The target is a PPPDE domain-containing protein from Tenebrionidae.

Target sequence: MCANSVEIYIYDLHQDSNCWCKDEFLQILTPDDDILHSSVVVHGSEYSYGEGGVEQHKPKLRPQYVTDLDFEEAVSRIKLVGETPLTKMEVELLVKKMKNDANWLACKFNPVEHNCHHFADFFVKLLCGKGTALPAEIYNFNRKLLECREWWICEFYQND

Starting minibinder sequence: GPDYENATWKRWVLRRKKPDGEDEVAIIDLLFQKNGEIWLVIRHDGKVSIYEITASEARFVMQILEVIRSR

All structures here are computed, and every effect on binding is a prediction drawn from them rather than a measurement.

For the first candidate, R59E + Q63N + R71K, the predicted strength of binding stays about the same. On the binder's helix, position 59 gives up a marginal contact with target E51, and the shorter N63 loses the hydrogen bond to the backbone of target F109. At the binder's tail, K71 still lies against target R149 and adds hydrogen bonds to the backbone of R149 and W152. These effects may cancel, or each may be small. The starting design is kept.

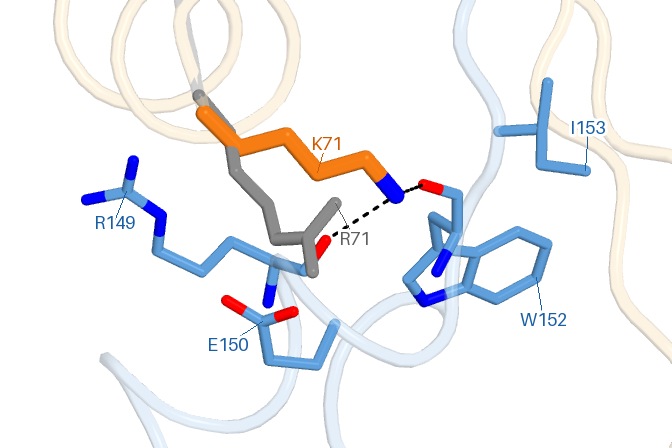
R71K is shown with target R149, E150, W152 and I153, with the old side chain in gray, the new one in orange and the target's residues in blue. These views use one predicted model apiece and draw its polar contacts as dashes; only those that persist from model to model count as bonds in the text.

What F60Q does to predicted binding, relative to the starting design, is essentially nothing. The phenylalanine on the binder's helix rests against target K22, L26 and P111. Glutamine instead hydrogen-bonds to target E51, which also gains a salt bridge with binder R59. The polar contacts may make up for the lost packing, and the change is not carried forward.

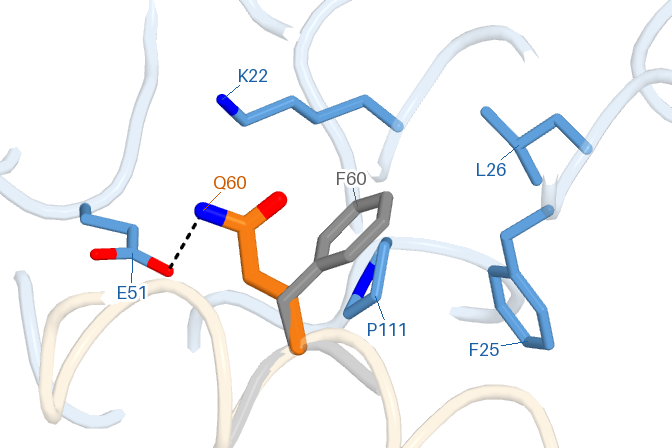
F60Q is shown among target K22, F25, L26, E51 and P111.

Y51F, applied to the binder's fourth strand, yields a candidate predicted to be about equivalent to the starting design. The ring still touches target W20, C21 and E24, but its hydrogen bond to E24 goes with the hydroxyl, and binder I42 loses contact with that same glutamate. The hydroxyl appears dispensable, and the starting design stays in place.

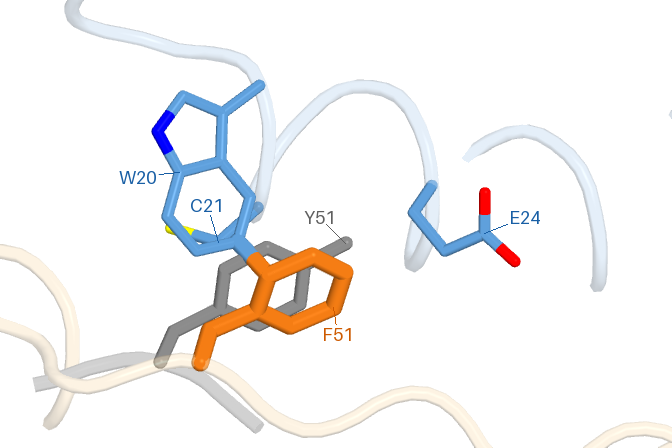
Y51F is shown beside target W20, C21 and E24.

A change is made to the binder's first strand, R16K, and the expected outcome for binding is no real difference. Lysine lies against target W151 and W152 as arginine does, so either long, positive side chain seems to suit these rings. The neighboring salt bridge from binder R15 to target E155 disappears at no evident cost. R16 is retained.

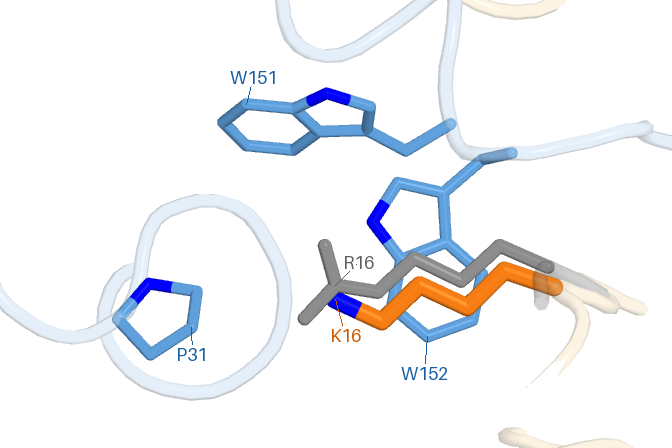
R16K is shown with target P31, W151 and W152.

As a result of W12Y, predicted affinity toward the target is gained. This position lies in the binder's first strand, which pairs through backbone hydrogen bonds with the target strand around I153 to Y157. Both rings contact target C154 and F156, and the one new contact is elsewhere, between binder V67 and target R149. The smaller ring may let the binder settle more comfortably, though the contacts do not establish why. This candidate becomes the best design so far.

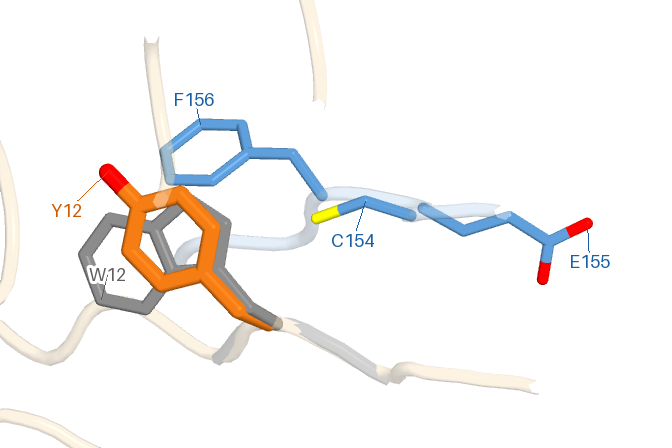
W12Y is shown against target C154, E155 and F156.

As far as binding the target goes, Y51F + E57T + V67F is predicted to be beneficial. On the binder's helix, V67 touches target V112 and R149, while the larger F67 also reaches E113 and L146. Binder I68 gains contact with target C154 as well. Binder T57 touches target K22 where the glutamate touched C21, and binder F51 keeps its packing with target C21 and E24 but loses W20 and the tyrosine's hydrogen bonds. Fuller coverage of the patch around position 67 is a plausible cause, although this candidate cannot separate the changes. All three join W12Y in the best design so far.

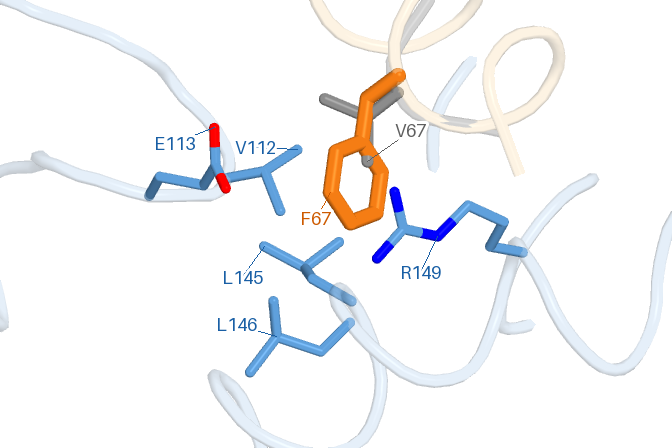
V67F is shown among target V112, E113, L145, L146 and R149.

For the R15S candidate, the modeled strength of binding persists. Serine keeps the first strand's backbone hydrogen bond to target I153 and loses the salt bridge to target E155. Backbone pairing therefore seems to matter more here than charge, as is common when water competes for a surface salt bridge. The change is not adopted.

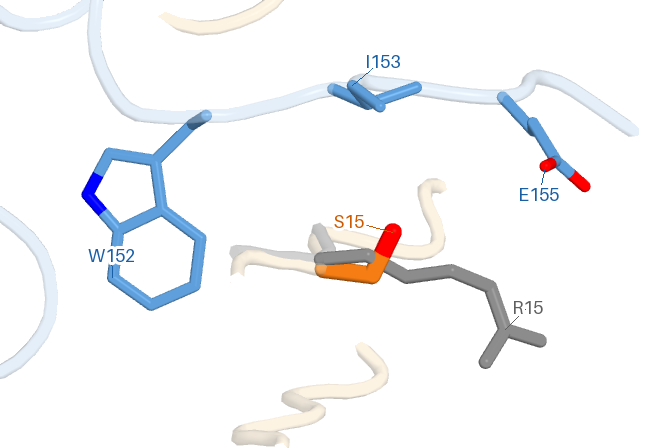
R15S is shown beside target W152, I153 and E155.

What V48E + T57Q + F67V does to predicted binding, relative to the best design so far, is reduce it. Position 48, in the binder's fourth strand, has no lasting contact with the target in either form, and binder Q57 trades target K22 for W20 and C21. With valine back at 67, target L146 is out of reach, and binder I68 parts from target C154. The smaller side chain at 67 is a likely contributor, though the other changes may share the cost. None is kept.

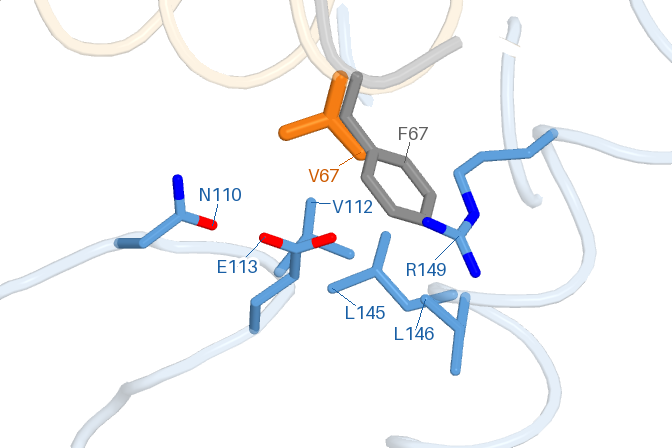
F67V is shown with target residues including V112, E113, L146 and R149.

L14H + R15I + R71L yields a much looser binder in the predictions. In the first strand, H14 keeps the leucine's contacts with target W152 and C154 and adds L29, but it brings a polar ring into nonpolar surroundings. Binder I15 preserves the backbone pairing without the salt bridge, and L71 only grazes target R149. Binder Y12, I64 and I68 also lose touch with target C154, V112 and W152, respectively. Since R15S sheds the same salt bridge harmlessly, disturbed packing is the likelier explanation, but no single change can be blamed. The candidate is set aside.

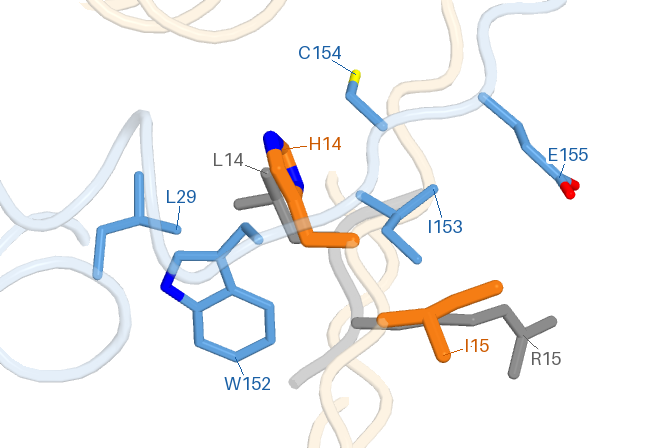
L14H + R15I is shown with target L29, W152, I153, C154 and E155.

A single change is made to the binder's helix, F67L, and the computed outcome for binding is a decline. Leucine holds on to target V112 and R149 but misses E113 and L146. Being hydrophobic is apparently not enough at this position, where the reach and broad face of the ring seem to count. F67 stays.

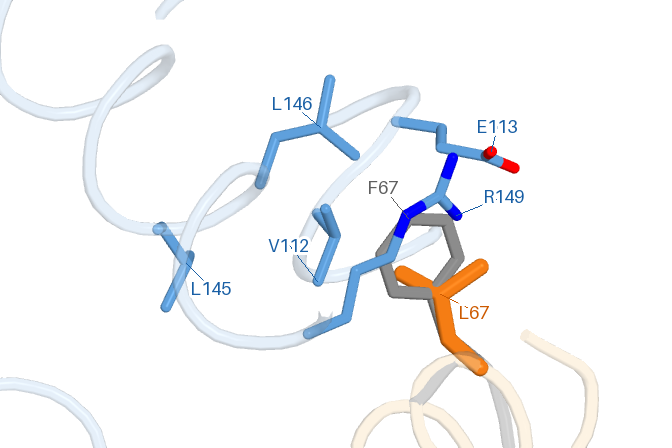
F67L is shown among target V112, E113, L145, L146 and R149.

As a result of Y12L + F67Y + R71F, a great deal of predicted affinity is lost. Binder L12 still meets target C154 and F156, though without an aromatic face. Binder Y67 exchanges target R149 for L145, while F71 leans on target L146 and makes a backbone hydrogen bond to R149. New packing appears elsewhere, including binder F60 against target F25, but binder K10, S56 and I64 lose their respective contacts with target F156, E51 and P111. The new hydroxyl and bulkier tail may shift the helix, yet their effects cannot be told apart from that of Y12L. The best design so far is unchanged.

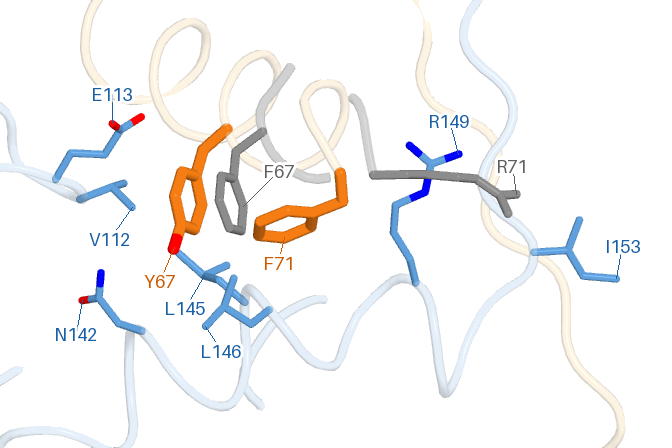
F67Y + R71F is shown with target residues including V112, E113, L145, L146 and R149.

For modeled binding to the target, K10L + Y12W + F67V is detrimental. In the first strand, L10 touches target F156 and Q158 but cannot make the lysine's hydrogen bond to Q158, and W12 has the same partners as the tyrosine. Binder V67 again falls short of target L146, and binder I68 loses target W152 and C154. Added contacts from binder R16 and F60 evidently do not compensate. Because two of the changes reverse earlier ones, the result says little about K10L itself, and none is carried forward.

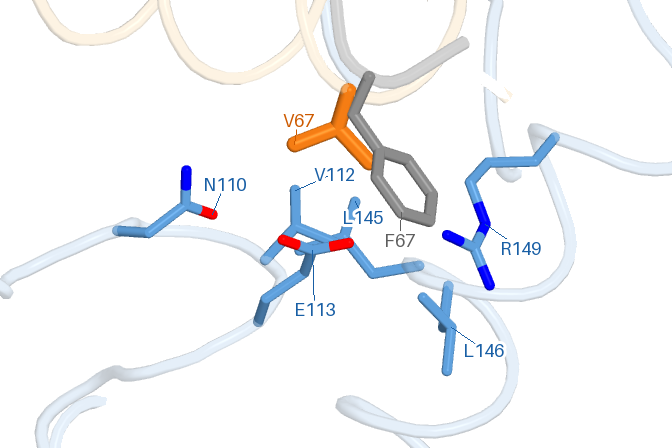
F67V is shown near target V112, E113, L145, L146 and R149.

For the F51E + F67V + R69M candidate, the predicted strength of binding shrinks. The binder's new glutamate sits against target C19, W20 and C21 and hydrogen-bonds to the backbone of the latter two, leaving target E24, whose like charge may repel it. On the helix, M69 keeps the arginine's contacts with target C154 and F156. The losses seen before with V67 recur, both its own contact with target L146 and that of binder I68 with target C154. This suggests a shared cause and leaves the other two changes unresolved. The candidate is dropped.

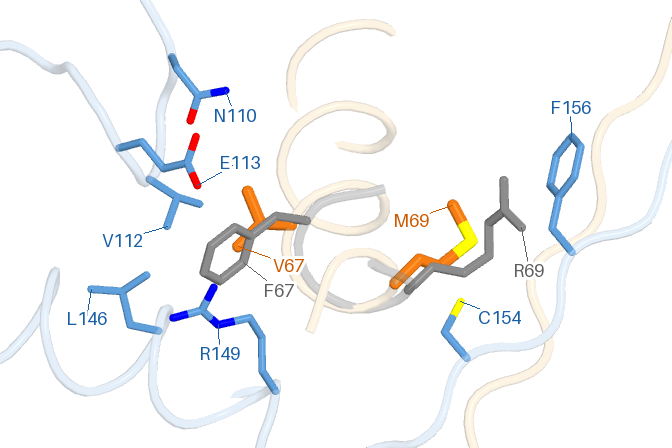
F67V + R69M is shown with target residues including V112, L146, R149, C154 and F156.

What R11K + I42F + S56G does to expected binding is reduce it sharply. Binder K11 preserves both the backbone pairing and the packing with target Y157. In the third strand, position 42 leaves target F25 for target E24 and I28. On the helix, G56 loses the hydrogen bond to target E51, and glycine also tends to destabilize helices. Despite some new packing elsewhere, binder A26, I64 and I68 lose target I28, P111 and W152, respectively. Crowding at 42 or flexibility at 56 seems more likely responsible than the conservative R11K, but neither is tested alone. All three are left behind.

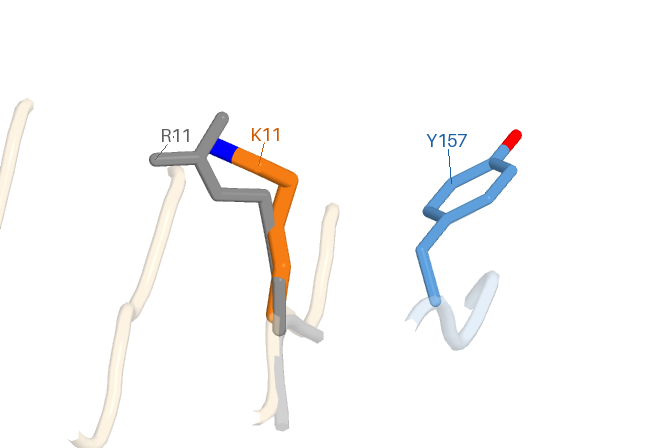
R11K is shown beside target Y157.

L65K, applied to the binder's helix, yields a far weaker predicted binder. Leucine rests against target F25, a ring also contacted by binder I28, I42, V61 and I64. The lysine candidate cannot be placed reliably on the target, so its contacts are unknown. The likely problem is the cost of burying a charge in this hydrophobic cluster. L65 is retained.

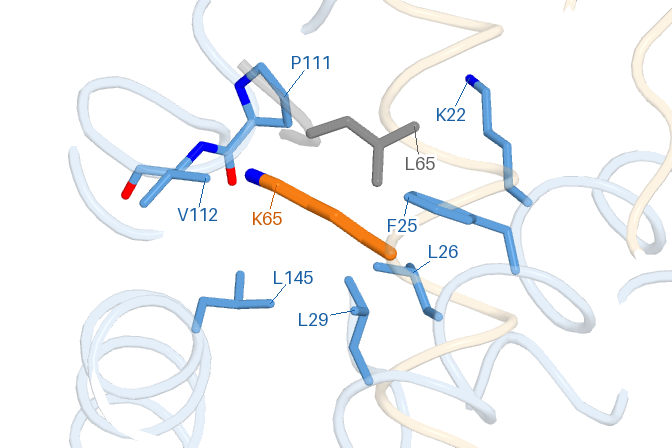
L65K is laid onto the earlier design's pose, with target residues including F25, L26, L29 and V112.

A change is made to the binder, F67V on its own, and the predicted outcome for binding is a decline. Valine keeps target V112, E113 and R149 but loses L146, and binder I68 again separates from target C154. This isolates the value of the phenylalanine, which probably both covers L146 and helps seat its neighbor. It also suggests that F67V could account for the declines of the combined candidates containing it. The change is not kept.

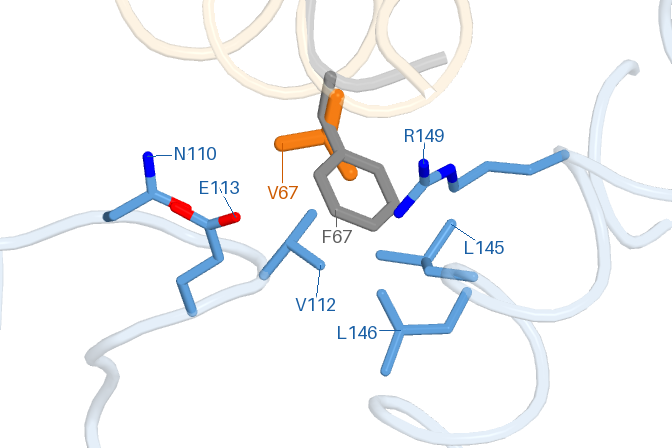
F67V is shown among target N110, V112, E113, L145, L146 and R149.

The best design overall carries W12Y + Y51F + E57T + V67F. It is predicted to bind far better than the start, and its interface is modeled with confidence.

Final sequence: GPDYENATWKRYVLRRKKPDGEDEVAIIDLLFQKNGEIWLVIRHDGKVSIFEITASTARFVMQILEFIRSR

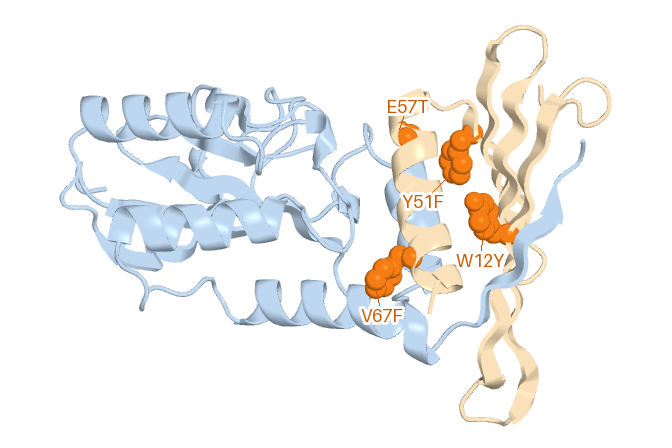
The whole final complex is shown with the target in pale blue, the binder in pale orange and the side chains of W12Y + Y51F + E57T + V67F as orange spheres.

The predictions favor a binder that combines strand pairing with close hydrophobic packing. Binder positions 9, 11, 13 and 15 pair through the backbone with target N159, Y157, E155 and I153. Along that strand, tyrosine is preferred to tryptophan at 12, and leucine at 14 suits target W152 and C154. Binder I28, I42, V61, I64 and L65 provide aliphatic side chains around target F25, while binder I68 meets target L29, C148, W152 and C154. The clearest preference is for phenylalanine at binder 67, spanning target V112, E113, L146 and R149.

The predictions leave more freedom at binder 15, 16, 51 and 60, which accept serine, lysine, phenylalanine and glutamine, respectively, with little effect. They argue against lysine at 65 and against the smaller valine or leucine at 67. Histidine at 14, phenylalanine at 42, glycine at 56, leucine at 12, tyrosine at 67 and hydrophobic residues at 71 also call for caution, although each appears only alongside other changes in a candidate with much weaker predicted binding.